The target is a BNR/Asp-box repeat protein from Bacteroidales.

Target sequence: MPQLVTCGSEFLRINAQKNSIEYSSNGGRTWHNRFCMSSVGTFRDLLVMGADLFAATSKGLYWSRNGGATWVTRYNNSAVGEFQTLATDGAVLLAGTSKGLFASRNQGMTWERRR

Starting antibody Fv, numbered sequentially along each chain: VH: EVQLVQSGPELKKPGASVKVSCKASGYTFTHTYINWVRQAPGQGLEWMGWIRVANGEPTYADDFKGRFVFSLDTSVSTAYLQISSLKAEDTAVYYCERSSPTSNWGQGTLVTVSS VL: DIQVTQSPSSLSASVGDRVTITCITSTDIKHALNWYQQKPGKVPKLLISGADKLQPGVPSRFSGSGSGTDFTLTISSLQPEDVATYYCLQLYSEFDTFGQGTKVEIK

Structure prediction before any mutation:
């Protein structure tokens, strides 16, 4: 299931039916469309890591620096497999992929295998 | 609520240095990117680069690599632009801008360089 | 780096006219393009993010369209308060690029 994340003063979520990113600025009482995109593939997971927002998609890892208003390919090399889930310990970005667990120390630009 | 307040106008001679400040409030300063944008009199907007506030890492556009330095003082939630060896063509308004869904701008700082 | 060509550089139109402004990028930027309005003497203001998402409080006569390399800002019925310079910004790469701007005036 897509996770609910806090990004700045907003909540963000994936709307799986529309394949969109929605935001709420009032504690989840109302939701508005932030991004609806066919060219990034299917959104699978979201993660906030400080100033950076990441999305695992069927077309790779996407990154936003403006709360999901725009999305840029951060990593799509098949060497790590398909991005499925995202996590962080505060310093390291972790991804569960079709090929295992991977870590990035540079905001998703390069990846190394973990177990 | 989100505010970026810049330092006042500067009048400088060629060869001097200037340091423009951009004090942020109303959000978590370290969870953002700060962009710097130049606008010479009667001219368009020019992206100079950004600084990732979480780690102080700057990225400069090619035309601004050298004499232009981005820096931070996170203890007072302030970003700085320093320009050394000022030239007449550096005369411009300099804006700071927070990467956000709504794009928050400072009021601009006029730097005038004349003999 | 990604080049952005904005056109026209200026235009003059009557109140009620439909106005279109275009930006063309040198490479596919998906939907990573913003539109800004700068009224005389004011700071820039974000109108549209992600090519087509209207910011809260922006009049519905403004719309954005396009993806890939070709992008359009449309003002469906120009109003006197729309006199401004309009800029697109590509933000797909780690280096952002503004278009040259389009000055819109009422004749």

Every structure and binding effect described here is a computer prediction, not a measurement.

What happens with S to D at heavy-chain position 99, K to N at light-chain position 30 and L to F at light-chain position 91? The serine hydrogen-bonds to target R65, while the lysine and leucine rest against target S39 and T70. The mutant scores far below the starting design, which stays. It has no reliable placement on the target, so contacts cannot tell us which mutation is responsible.

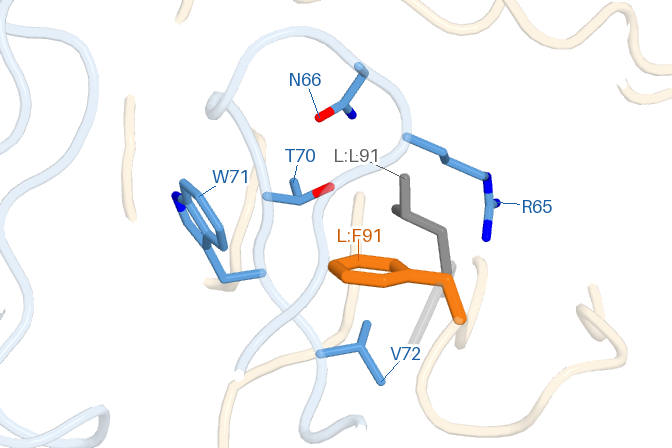
Light-chain L91F near target R65, T70 and V72, with the old side chain gray, the new one orange and target residues blue. Throughout, dashed lines are the polar contacts of just the one model drawn; the text follows the consensus of the predictions, so the two can differ.

How about two histidines, with H to S at heavy-chain position 31 and H to F at light-chain position 31? The first touches target G50, the second target M37. Predicted binding is much weaker, and the pair is dropped. The modelled complex is too uncertain to separate their effects.

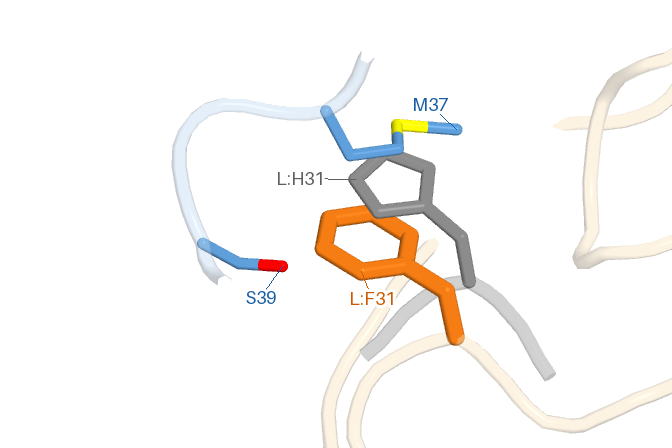
Light-chain H31F beside target M37 and S39.

What comes of three heavy-chain mutations, H to V at position 31, S to E at position 99 and P to S at position 101? The histidine meets target G50, the serine bonds to target R65, and the proline lies against target R34, N66 and G67. This mutant scores below the start. Heavy-chain E99 gains a salt bridge to target R65 and heavy-chain S101 hydrogen-bonds to target E10, R34 and N66, but the valine makes little contact and light-chain E94 loses its salt bridge to target R74. The new polar contacts may not repay the lost bridge and proline packing.

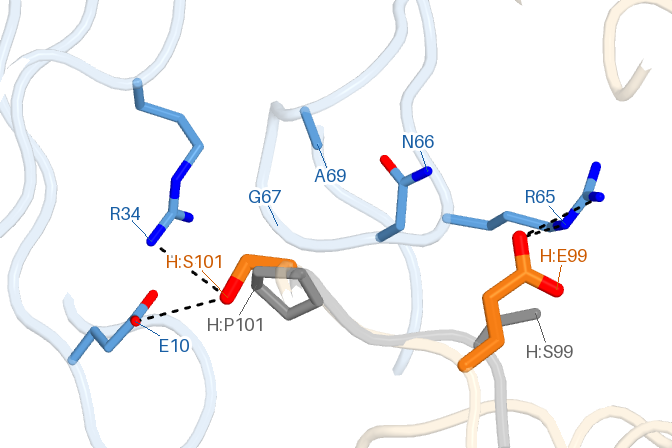
Heavy-chain P101S and S99E with target E10, R34, R65 and N66.

What do Y to F at heavy-chain position 33 and A to G at light-chain position 32 do? The tyrosine sits among target A51, D52, W63 and R65 and hydrogen-bonds to D52, while the alanine grazes target T70 and W71. The mutant is predicted to bind far more weakly than the start, with no dependable structure. Losing the tyrosine's hydroxyl is a plausible cause, though glycine could also loosen the light-chain loop.

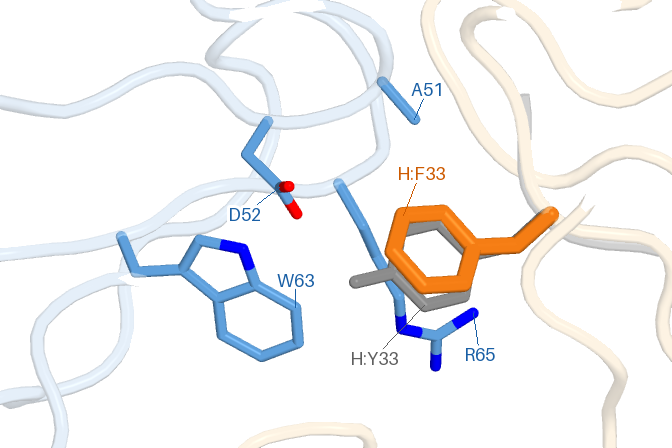
Heavy-chain Y33F, overlaid on the earlier design's pose, with target A51, D52, W63 and R65.

How does S to D at light-chain position 93 fare alone? This serine has no consistent contact with the target. The mutant scores below the start, which remains the best design so far. The aspartate only brushes target R65, and neighbouring light-chain Y92 loses its hydrogen bond to target T73, suggesting that the loop shifts without gaining a useful charge pair.

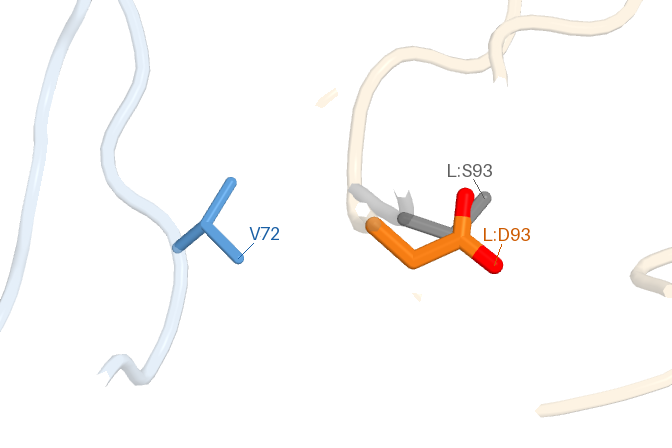
Light-chain S93D near target V72.

What about K to E at light-chain position 30 with Y to F at light-chain position 92? The lysine touches target S39, and the tyrosine leans on target V72 while hydrogen-bonding to T73. This mutant is predicted to bind more tightly and becomes the best design so far. The glutamate hydrogen-bonds to both the backbone and side chain of target T73, and the phenylalanine stays against V72. Glutamate may more than replace the lost hydroxyl, even though some heavy-chain packing falls away, but neither mutation is tested alone.

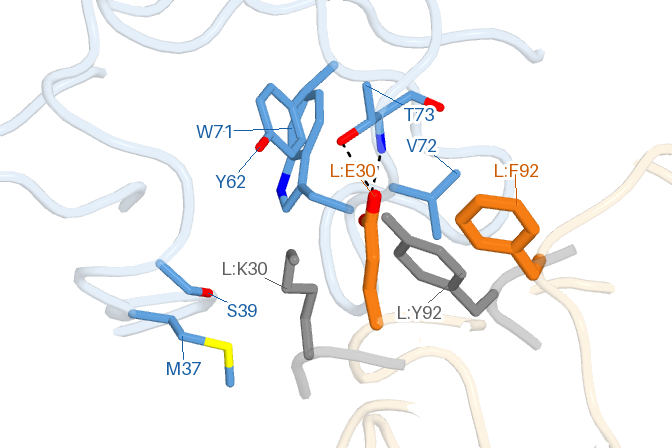
Light-chain K30E and Y92F with target S39, V72 and T73.

What follows from R to W at heavy-chain position 52? The arginine forms a salt bridge with target D52. The mutant scores far below the best design so far and cannot be placed with confidence. Tryptophan removes the positive charge and adds a broad, rigid ring, and both probably hurt beside this aspartate.

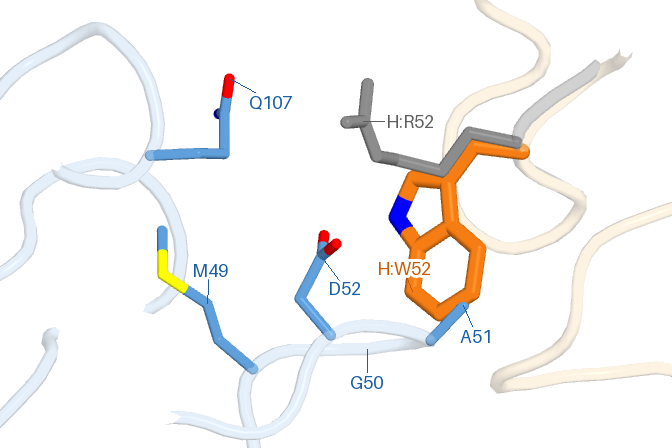
Heavy-chain R52W, overlaid on the earlier design's pose, near target A51, D52 and Q107.

How does the interface respond to A to F at heavy-chain position 54? The alanine only just reaches target G50 and A51. Predicted binding is about the same, so alanine stays. The ring settles against target G50, while heavy-chain R52 ends up near the similarly charged target R74. A glycine in a loop may offer too little surface to reward a larger side chain.

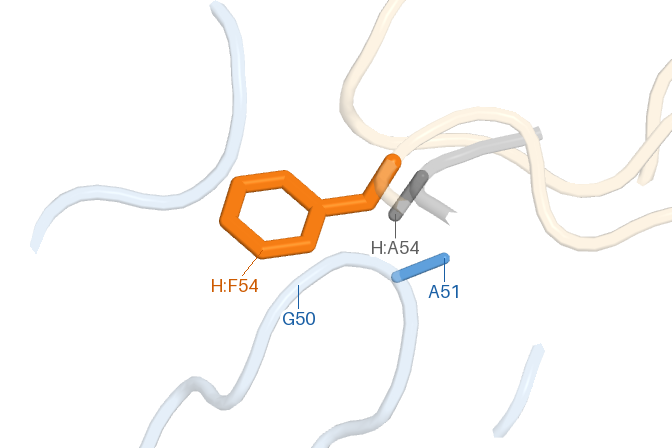
Heavy-chain A54F beside target G50 and A51.

What if S to L at heavy-chain position 100 accompanies L to R at light-chain position 91? The serine skims target N66, and in the current design light-chain L91 hydrogen-bonds through its backbone to target R65. The mutant scores about level and is not kept. The new leucine presses against target N66, and the arginine keeps the backbone bond while lying alongside R65. That added packing may be offset by repulsion between the arginines and by heavy-chain P101 losing contact with target N66 and G67.

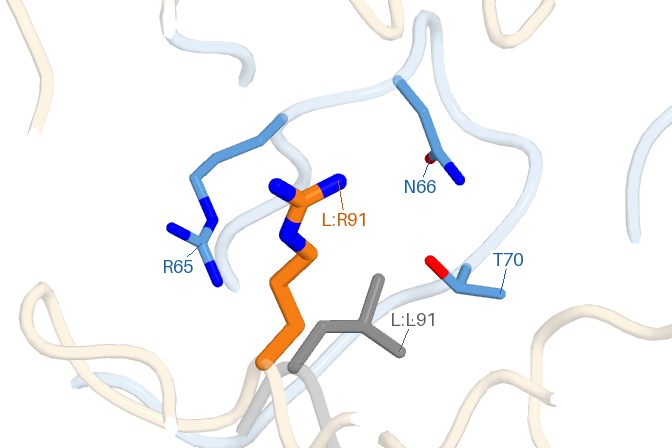
Light-chain L91R with target R65, N66 and T70.

What does R to P at heavy-chain position 52 bring? Again, the outgoing arginine pairs with target D52. This mutant is predicted to bind more weakly, so arginine remains. Proline makes only faint contact with target A51. Two very different replacements have now lost ground, which points to the salt bridge as the likely common loss.

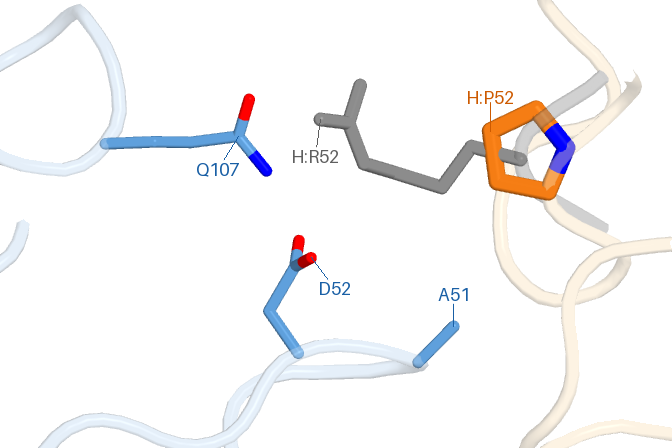
Heavy-chain R52P near target A51, D52 and Q107.

How do three light-chain mutations combine, E to R at position 30, N to E at position 34 and D to E at position 96? The glutamate bonds to target T73, the asparagine grazes target T70, and the aspartate forms a salt bridge with target R65. The result scores far below the best design so far. There is no trustworthy structure to inspect, but arginine's side chain cannot accept hydrogen bonds as glutamate's does, making position 30 one suspect.

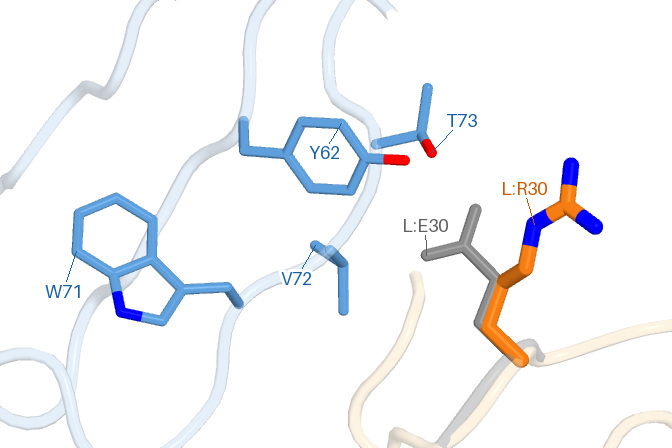
Light-chain E30R, overlaid on the earlier design's pose, with target Y62, V72 and T73.

What about H to S at heavy-chain position 31 by itself? The histidine now rests on target G8. The mutant scores above the best design so far and takes its place. Serine only brushes target G8, G50 and A51, so no new contact explains the gain. Its earlier partner, light-chain H31F, now looks the likelier cause of that pair's drop, although the surrounding design has changed since.

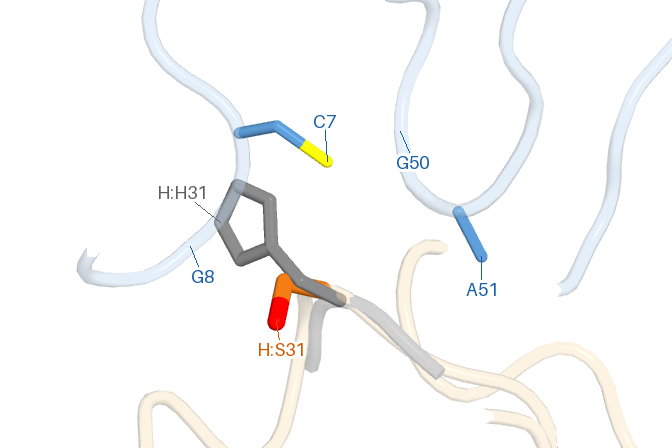
Heavy-chain H31S near target G8, G50 and A51.

What results from T to A at heavy-chain position 28, Y to R at heavy-chain position 33 and D to N at light-chain position 96? The threonine touches target G8, the tyrosine bonds to target D52 and lies against A51 and R65, and the aspartate pairs with target R65. Predicted binding is weaker, and none is kept. Alanine preserves the G8 contact. The arginine forms a salt bridge with target D52 but brings positive charge close to R65, whose bridge to the light chain becomes a hydrogen bond with asparagine. Together, these changes probably leave R65 in less favorable surroundings.

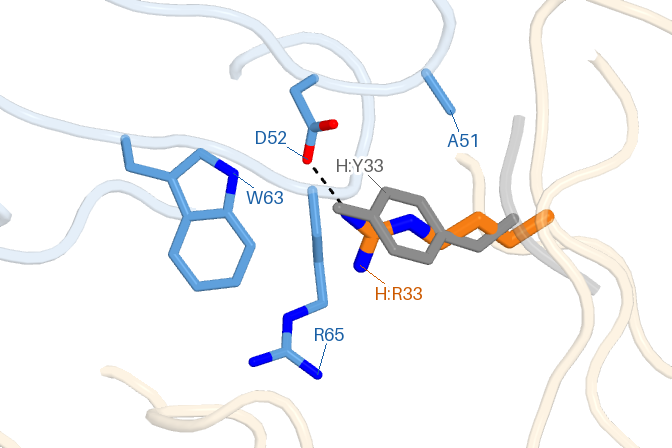
Heavy-chain Y33R among target A51, D52, W63 and R65.

What happens with S to D at heavy-chain position 31, Y to D at heavy-chain position 33 and A to P at light-chain position 32? The serine and alanine scarcely meet the target, whereas the tyrosine contacts target A51, D52 and R65. The mutant scores far below the best design so far, and its placement is unresolved. Aspartate at position 33 could repel target D52 while giving up the ring's packing, and proline could distort its own loop.

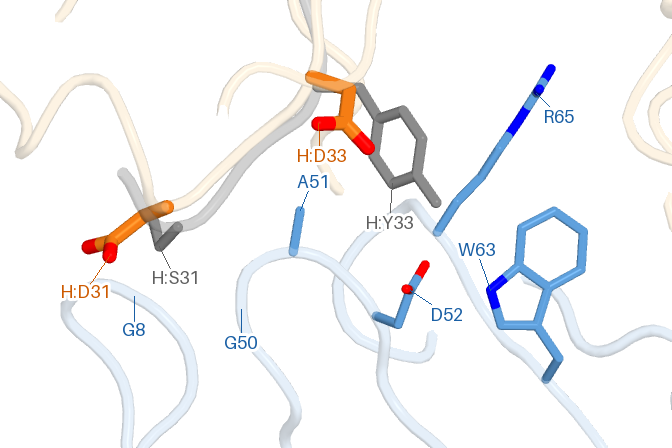
Heavy-chain Y33D and S31D with target G8, G50, D52 and R65.

How does F to Y at light-chain position 95 fare? The phenylalanine makes no lasting contact with the target. Predicted binding is essentially unchanged, and phenylalanine stays. Tyrosine finds no target partner either, which probably explains the result, although light-chain S93 loses a backbone hydrogen bond to target R65.

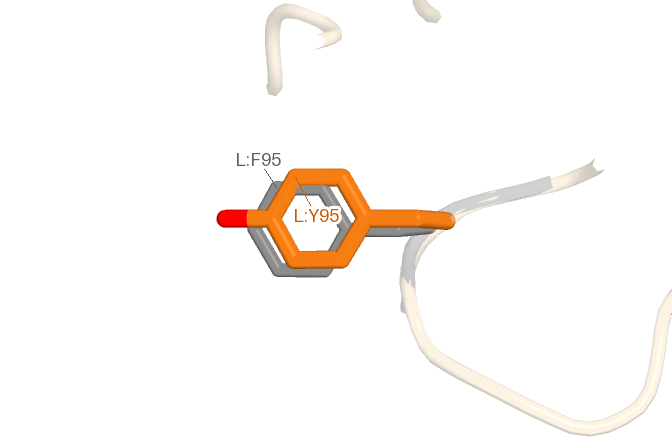
Light-chain F95Y, with no target residue near enough to draw.

What comes of L to I at position 91, S to D at position 93 and D to E at position 96, all in the light chain? The leucine and serine hydrogen-bond to target R65 through their backbones, and the aspartate forms a salt bridge with it. The mutant is predicted to bind more tightly, and all three mutations carry forward. Those bonds persist, the isoleucine nestles against target R65 and T70, and heavy-chain S99 gains a hydrogen bond to the R65 backbone. A snugger fit around that arginine is the likely reason, but no single mutation can take credit: light-chain S93D alone scored lower in an earlier design.

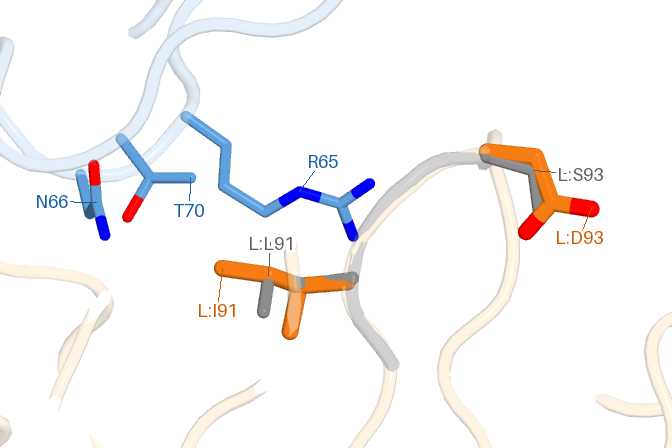
Light-chain L91I and S93D with target R65, N66 and T70.

What if Y to W at heavy-chain position 33 joins I to V at light-chain position 91? Both old residues lie against target R65, with the tyrosine also bonding to target D52 and the isoleucine touching target T70. This pair scores far below the best design so far and yields no convincing complex. Tryptophan lacks the hydroxyl and may crowd the site, while the shorter valine may leave a gap.

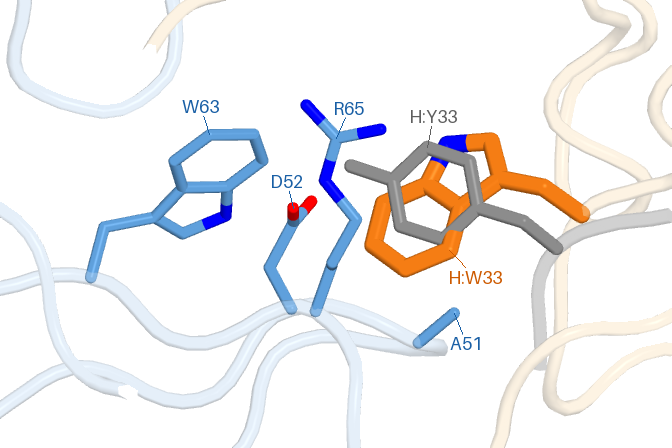
Heavy-chain Y33W among target A51, D52, W63 and R65.

How about S to D at heavy-chain position 100, I to A at light-chain position 91 and F to M at light-chain position 92? The serine grazes target N66. The isoleucine and phenylalanine cover target T70 and V72, respectively, and both make backbone bonds to target R65. Predicted binding is far weaker, and the mutant is set aside. Its structure is too uncertain to read, though reduced hydrophobic packing is a reasonable guess.

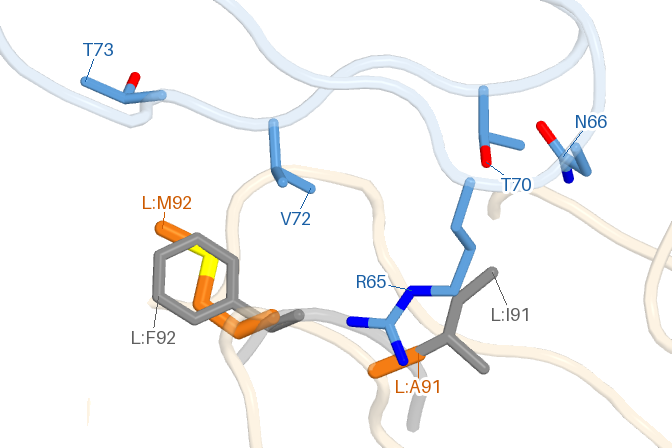
Light-chain F92M and I91A with target R65, T70 and V72.

The best design overall carries heavy-chain H31S and light-chain K30E, L91I, Y92F, S93D and D96E. It scores far above the start, and its interface is predicted with confidence.

Final sequence: VH: EVQLVQSGPELKKPGASVKVSCKASGYTFTSTYINWVRQAPGQGLEWMGWIRVANGEPTYADDFKGRFVFSLDTSVSTAYLQISSLKAEDTAVYYCERSSPTSNWGQGTLVTVSS VL: DIQVTQSPSSLSASVGDRVTITCITSTDIEHALNWYQQKPGKVPKLLISGADKLQPGVPSRFSGSGSGTDFTLTISSLQPEDVATYYCLQIFDEFETFGQGTKVEIK

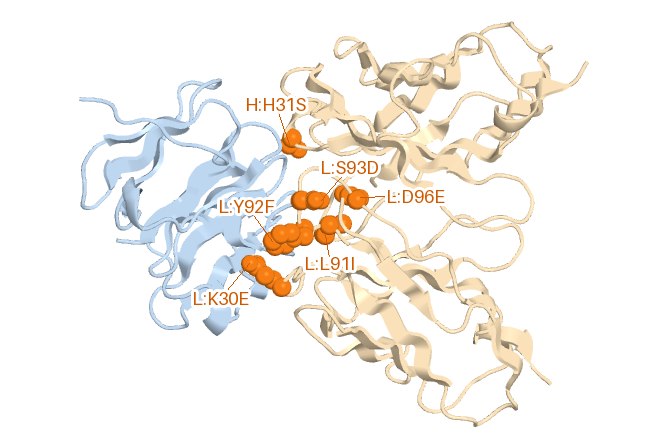
The whole final complex, with the target pale blue, the binder pale orange and side chains that differ from the start as orange spheres.

So what does this target want? The predictions favor a binder that surrounds target R65. That means an acidic side chain at light-chain position 96, backbone hydrogen bonds from light-chain positions 91 to 93, aromatic packing from heavy-chain Y33 and W50, and a hydrogen bond from heavy-chain S99. Target D52 is best served by heavy-chain Y33 and R52, which supply a hydroxyl and a positive charge.

Along target T70 to R74, the favored light chain offers hydrophobic I91 and F92 to T70 and V72, glutamate at position 30 to T73, and glutamate at position 94 to R74. Heavy-chain P101 and light-chain H31 add packing, and serine is preferred over histidine at heavy-chain position 31.

The predictions argue against replacing heavy-chain R52. Every mutant that changes heavy-chain Y33 also scores lower, though always alongside other mutations. Adding positive charge near target R65 brings no predicted gain in the combinations tried, and neither does extra bulk at heavy-chain position 54 or a hydroxyl at light-chain position 95.